# Mutating a nanobody against HmoA

The target was the heme-degrading monooxygenase HmoA from Trichococcus: MFIQARKLSIARGFSEAAVNKFKTSTLLPQQPGFDSIETYLRSVNKESEEVLVLIKWDTKKDWQNWEKSDVHKAGHRIKKERPEYILGMEMSYYESF

Starting nanobody (numbered sequentially, like the target): EVQLVESGGGLVQPGGSLRLSCAASGRTLNIKLVGWFRQAPGQEREFVALIQKRSGGPDYSDSAKGRFTISRDNAKNTVYLQMNSLKPEDTGVYFCAALVNDPRPELYWGQGTQVTVSS

Predicted complex (target, then binder):
């Protein structure tokens, strides 16, 4: 199991919008070795909250193949405005042991 | 230093329509987006819709999609929520919120406007 973890800092109250936009704009469910997406919410303060997005892959190689794919690269070439409610983003990677 | 005033709430029958207004004053040039939220008695405040200052489509909650439309009039510093096909579960106090990010994120809230959908 290989996990890409995205930690999003979101303006308070806007996490539903963030998750909905991500789910409707992703091709991940169609990718070889994709296992699942899980989302978790944490309150931080009056101004912000945090969304943890876990993208789970059967193997690290499956994730690497996605990262190199023409579909993934084409998605990055499309310039999109960052939603204003996304205040920050951190990435972490995990493997089962 | 942003003030928000909601208006346009009221009593309406199921299937009816209302248009809410969120009038902004103060340092309105710093507003990055405006969102609408609602709160029913005994429940947490929930997201309804948002519109950003920059280009990009508005976003809606699942319950609002297809029934509600958010729009803005920059000349009047006002954001609207057109609510159609209203249902009893839409009853609540509707708040607008403005996000300012200069230099840090701050949320400013209006006082709310009551929407009651009842036969």
């Amino acid at each position: 199991m290989f996990i890409q973890a995205r930690k999003l800092s979101i303006a308070r109250g806007f996490s539903e919008a963030a998750v909905n936009k991500f789910k409707t704009s992703t091709l991940l469910p169609q990718q070889p070795g994709f296992d699942s997406i899980e989302t978790y919410l944490r309150s931080v303060n009056k101004e912000s909250e945090e969304v943890l997005v876990l993208i789970k892959w059967d193997t690290k190689k499956d994730w690497q193949n996605w990262e190199k794919s023409d579909v993934h690269k084409a998605g990055h070439r499309i310039k999109k405005e960052r939603p204003e409610y996304i205040l920050g983003m951190e990435m972490s990677y995990y493997e089962s042991f | 230093e942003v003030q928000l005033v909601e208006s346009g709430g009221g009593l309406v029958q199921p299937g009816g329509s209302l248009r809410l207004s969120c009038a902004a004053s103060g340092r309105t040039l710093n507003i990055k987006l405006v969102g609408w939220f609602r709160q029913a008695p005994g429940q947490e405040r929930e997201f309804v819709a948002l519109i950003q200052k920059r280009s990009g489509g508005p976003d809606y909650s699942d319950s609002a999609k297809g029934r509600f439309t958010i729009s803005r009039d920059n000349a009047k510093n006002t954001v609207y929520l057109q609510m159609n096909s209203l249902k009893p579960e839409d009853t609540g106090v509707y708040f607008c919120a403005a996000l300012v990010n200069d230099p840090r994120p701050e949320l400013y809230w209006g006082q709310g406007t009551q929407v009651t959908v009842s036969s």

All structures and outcomes here came from computational prediction, and none was measured in an assay.

## 1. Q52Y

With Q52Y, predicted binding weakened sharply. The binder's Q52, in CDR2, had hydrogen-bonded to the backbone of target E84, and the tyrosine variant had no reliable placement on the target. A bulky ring probably could not reproduce the flexible amide's bond to that loop.

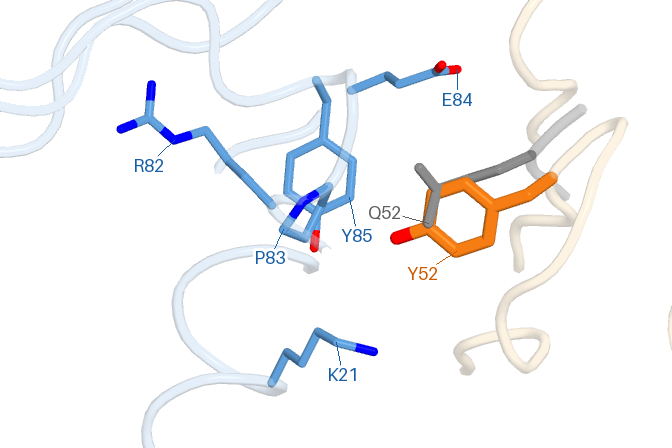
Q52Y near target P83, E84 and Y85, with the old side chain gray, the new one orange and target residues blue. Here and below, any dashes link polar atoms that lie close in one sampled model; the text counts only contacts that most of the models share.

## 2. G57S

Relative to the reference, still the starting design, G57S made the modelled interaction much weaker. This CDR2 glycine had no steady target contact, yet the serine variant's position became uncertain. The contacts did not explain the loss.

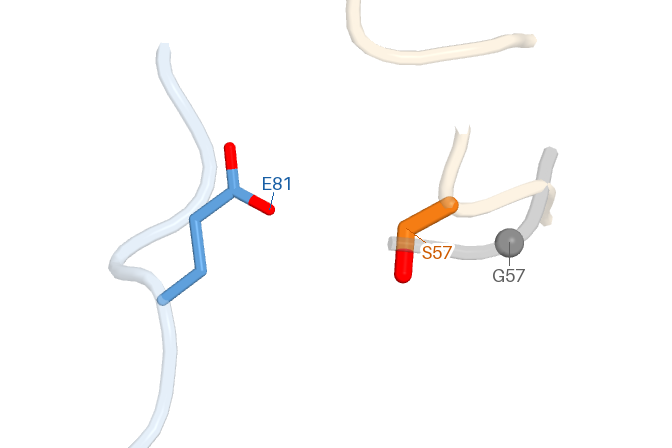
G57S near target E81.

## 3. L50I

The model said L50I greatly weakened the interface. L50, in CDR2, had packed against target F14 and Y85, whereas the variant found no dependable pose. Isoleucine is just as hydrophobic but branches closer to the backbone, so shape seemed to matter beside these rings.

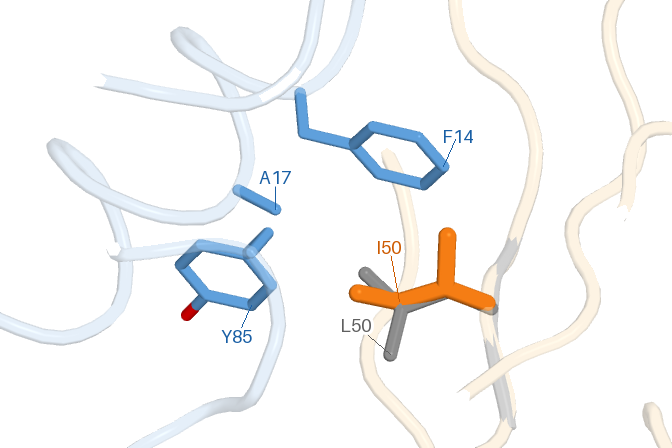
L50I overlaid on the earlier pose, with target F14, A17 and Y85.

## 4. D59Y, L99Y, L107Y

D59Y, L99Y and L107Y left the nanobody a far weaker binder in prediction. D59, in CDR2, had formed a salt bridge with target K21. In CDR3, L99 had rested on target A11, while L107 lay against R12 and made a backbone hydrogen bond to E47. The variant could not be placed reliably. Crowding was plausible, but no single tyrosine could be blamed.

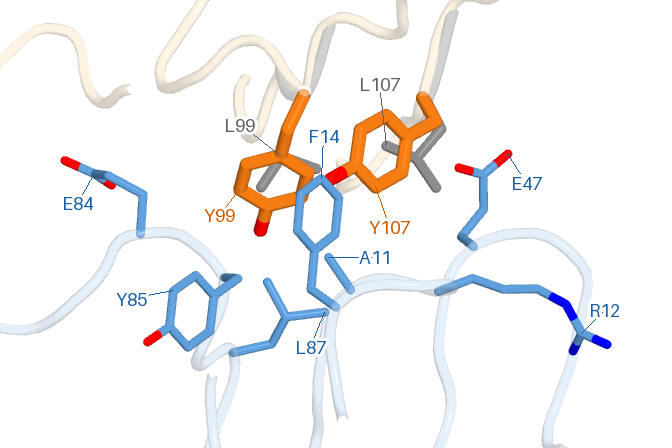
L107Y and L99Y overlaid on the earlier pose, near target A11, R12, F14 and E47.

## 5. K32Y, S55N, D59G, L107P

The model suggested that K32Y, S55N, D59G and L107P left affinity much lower. K32, in CDR1, had leaned on target E84, and S55, in CDR2, had hydrogen-bonded to target E81. Glycine could not keep D59's salt bridge, and proline lacks the backbone NH that L107 may have offered target E47. No clear pose emerged, and these effects could not be separated.

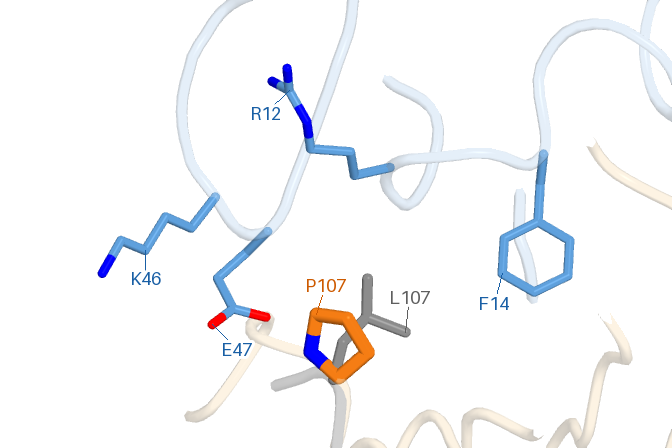
L107P overlaid on the earlier pose, near target R12, F14, K46 and E47.

## 6. K32R, L33V, L99V, E106R

With K32R, L33V, L99V and E106R, predicted binding improved, and this variant became the reference. R32 kept lysine's packing on target E84 and added a salt bridge and a hydrogen bond to its backbone. In CDR3, E106 had only grazed the like-charged target E47, but R106 formed a salt bridge with it.

V33, in CDR1, retained leucine's contacts with target F14, E84 and Y85, while position 99 switched from target A11 to F14. The binder's framework residue F47 lost its contact with F14. Better charge pairing was a plausible source of the gain, though no mutation was isolated.

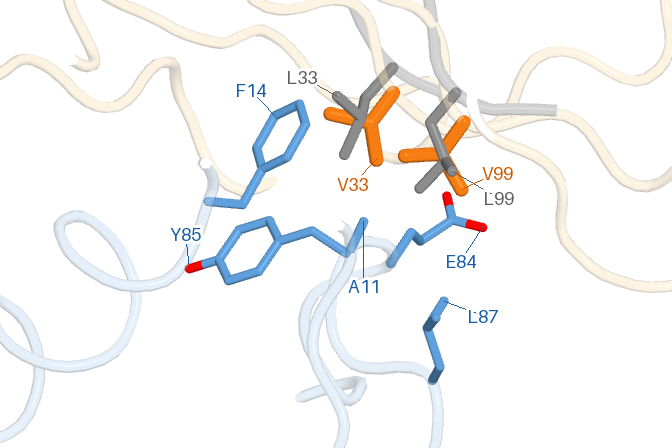
L33V and L99V near target A11, F14, E84 and Y85.

## 7. L50F, R54Y, V99A, L107P

Relative to the new reference, L50F, R54Y, V99A and L107P made the computed interaction far weaker. R54, in CDR2, had packed on target E81 and E84, salt-bridging the first and bonding to the second through backbone. Tyrosine removed its charge. The other mutations changed both L50 and V99 beside target F14, as well as the backbone at 107. The pose became uncertain, and any of them could have contributed.

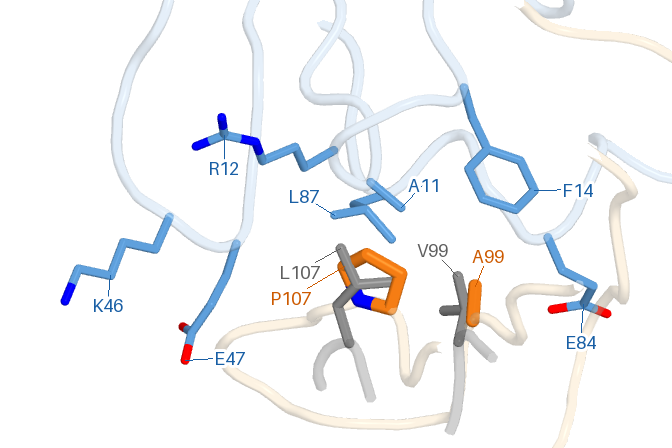
L107P and V99A near target A11, R12, F14 and E47.

## 8. K53I, R104E, L107V

The model said K53I, R104E and L107V left the interface about as strong, so the reference stayed. K53, in CDR2, had only brushed target E84, and I53 made no steady contact. Neither did either residue at CDR3 position 104.

V107 kept the backbone bond to target E47 and packed on A11 and R12, where leucine had packed on R12 and E47. The binder's V99 also gained contact with A11, and R106 packed on E47. A compact aliphatic side chain apparently suited position 107.

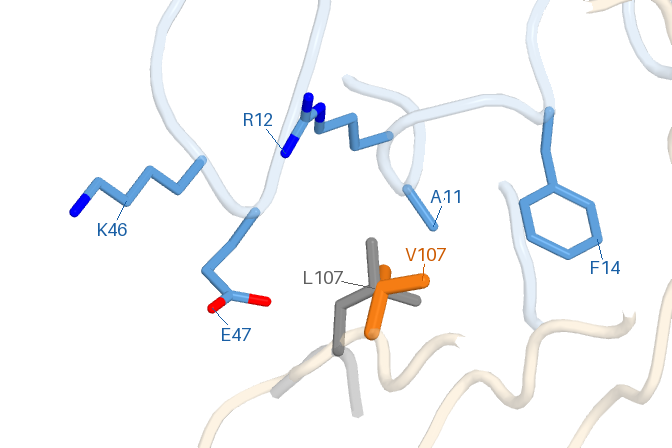
L107V near target A11, R12 and E47.

## 9. R32K, V99A, L107Y

R32K, V99A and L107Y left the nanobody a much weaker predicted binder, with no trustworthy pose. The variant gave up the arginine that gripped target E84, trimmed the valine on F14 and put a ring beside R12 and E47. Lysine at 32 had supported a pose in the starting design, so the CDR3 mutations were the likelier cause.

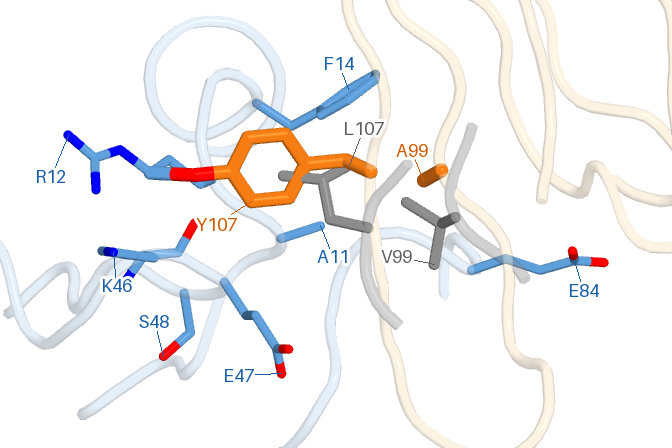
L107Y and V99A near target A11, R12, F14 and E47.

## 10. D59Y

The model suggested that D59Y left affinity higher than before, and it was carried forward. In the reference, D59 no longer paired with target K21 and made only glancing contact with Y85. Y59 lay against E16, A17 and N20 on a target helix, although the binder's F47 lost contact with A17.

The ring appeared to turn an underused position into a broad packing surface. The same mutation had been in variant 4, a reminder that a combination says little about each member.

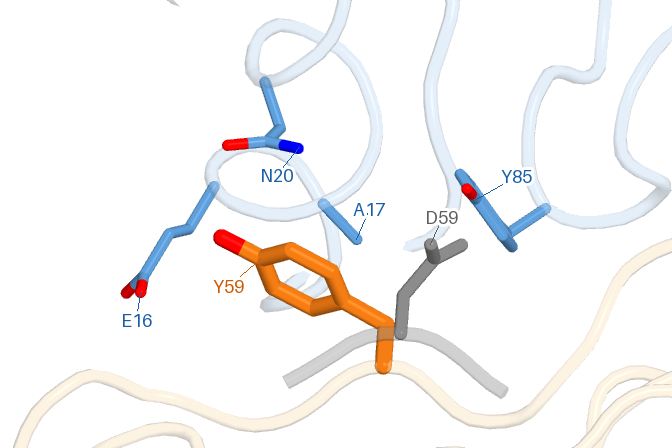
D59Y near target E16, A17, N20 and Y85.

## 11. Q52E

With Q52E, predicted binding weakened. Q52 had packed on target P83 and Y85 while bonding to the E84 backbone. Glutamate kept a hydrogen bond there but lost the packing and brought a negative charge close to E84. The binder's R32 also lost its salt bridge to E84. Repulsion was a likely explanation, given the similar shapes of the two side chains.

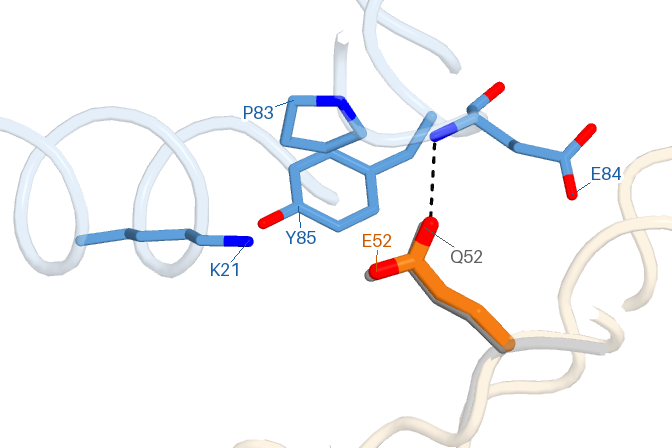
Q52E near target P83, E84 and Y85.

## 12. L50I, V99Y, N101D

Relative to the reference, L50I, V99Y and N101D made the modelled interaction far weaker and left the pose unresolved. L50 and V99 had both packed on target F14, while N101, in CDR3, had just reached E84. L50I had already been damaging alone and may have sufficed here. Extra bulk at 99 and an acid near E84 could have added to it.

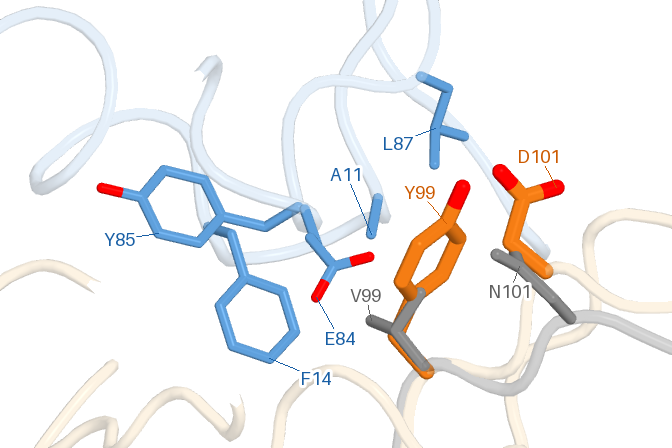
V99Y and N101D overlaid on the earlier pose, near target A11, F14 and E84.

## 13. L107F

The model said L107F severely weakened the interface. Leucine had fitted against target R12 and E47, with a backbone bond to the latter, but the phenylalanine variant had no convincing placement. This single mutation suggested that a rigid ring fitted poorly between those loops, consistent with both L107Y variants.

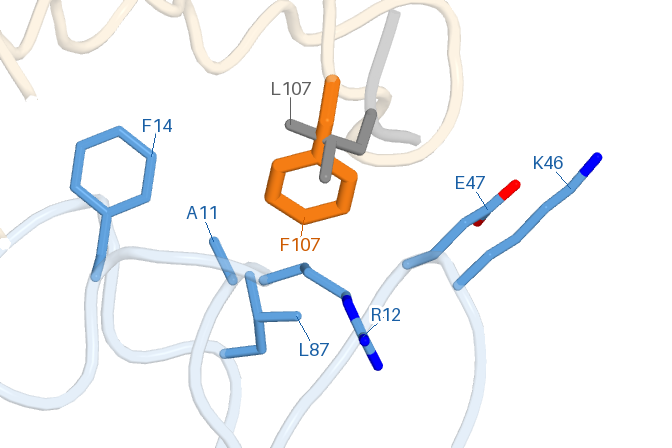
L107F near target A11, R12, F14 and E47.

## 14. K53I, G57S, N101I

K53I, G57S and N101I left the nanobody a stronger predicted binder, and all three entered the reference. Positions 53 and 57 made no steady target contact before or after, and I101 only skimmed target E84, as asparagine had.

The gains appeared elsewhere: the binder's F47 regained target F14, Y59 hydrogen-bonded to N20, and V99 added packing on A11. The mutations may have shifted the loops indirectly, but none could be credited alone. G57S had been harmful in the starting design, so its effect seemed to depend on context.

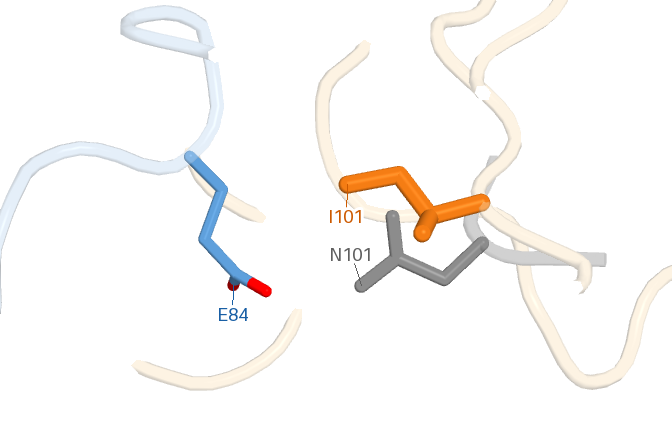
N101I near target E84.

## 15. G35P

The model suggested that G35P left affinity far lower. G35, in CDR1, had been in marginal contact with target F14, and the proline variant could not be positioned with confidence. Proline may have distorted the backbone or intruded on the space around F14.

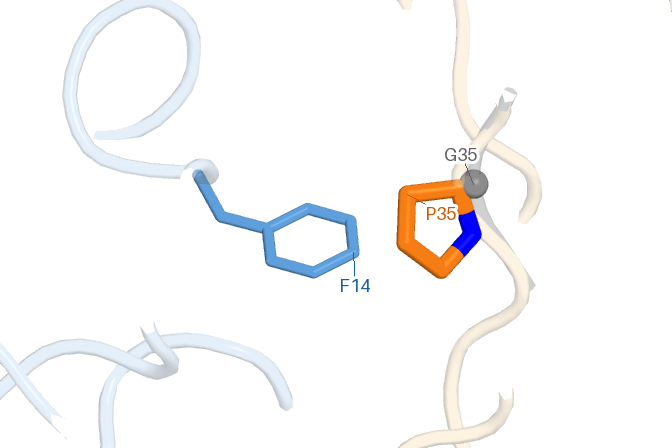
G35P overlaid on the earlier pose, beside target F14.

## 16. R54S, Y59F, L107H

With R54S, Y59F and L107H, predicted binding weakened greatly. R54's salt bridge, by then with target E84, became a hydrogen bond from serine. F59 still packed on the target helix but, lacking a hydroxyl, lost the bond to N20. H107 packed on target R12, F14 and E47 and bonded to the R12 backbone, but leucine's backbone bond to E47 was gone. Losing these polar links may have outweighed the new contacts, though their shares were unknown.

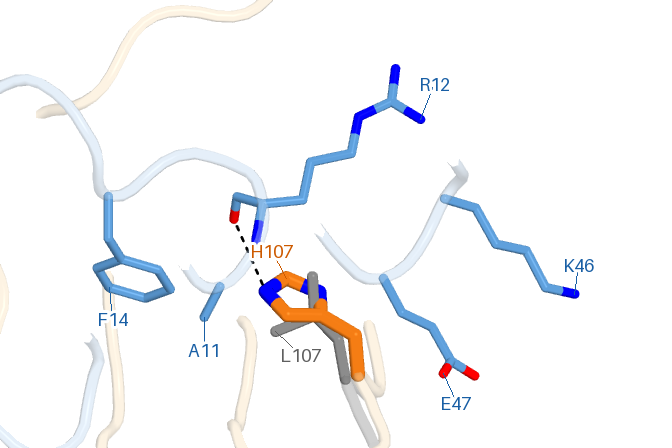
L107H near target R12, F14 and E47.

## What the predictions favor against HmoA

The best design was variant 14, carrying K32R, L33V, K53I, G57S, D59Y, L99V, N101I and E106R: EVQLVESGGGLVQPGGSLRLSCAASGRTLNIRVVGWFRQAPGQEREFVALIQIRSGSPYYSDSAKGRFTISRDNAKNTVYLQMNSLKPEDTGVYFCAAVVIDPRPRLYWGQGTQVTVSS

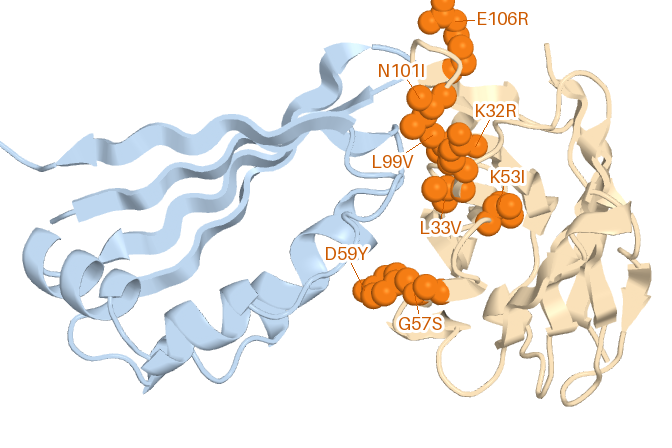
The final complex, with the target pale blue, the binder pale orange and side chains that differ from the start as orange spheres.

Its predicted binding was far better than the starting design's, although the modelled interface was only moderately confident.

The predictions favored a hydrophobic cradle for target F14, built from the binder's V33, F37, F47, L50 and V99. Leucine suited position 50, where it also met target Y85, and P105 covered target L87.

Around target E84, they favored positive charge from R32 and R54, with a neutral Q52 bonding to the backbone. R106 arrived in an improved variant, but its salt bridge was not among the final contacts. On the target helix, tyrosine at 59 supplied both packing and a hydrogen bond to N20. Position 107 suited leucine, or apparently valine, with its backbone bonded to target E47.

The clearest things to avoid were tyrosine or glutamate at 52, isoleucine at 50, proline at 35 and phenylalanine at 107. Other rings at 107, and alanine or tyrosine at 99, fared badly too, but were tested only in combinations.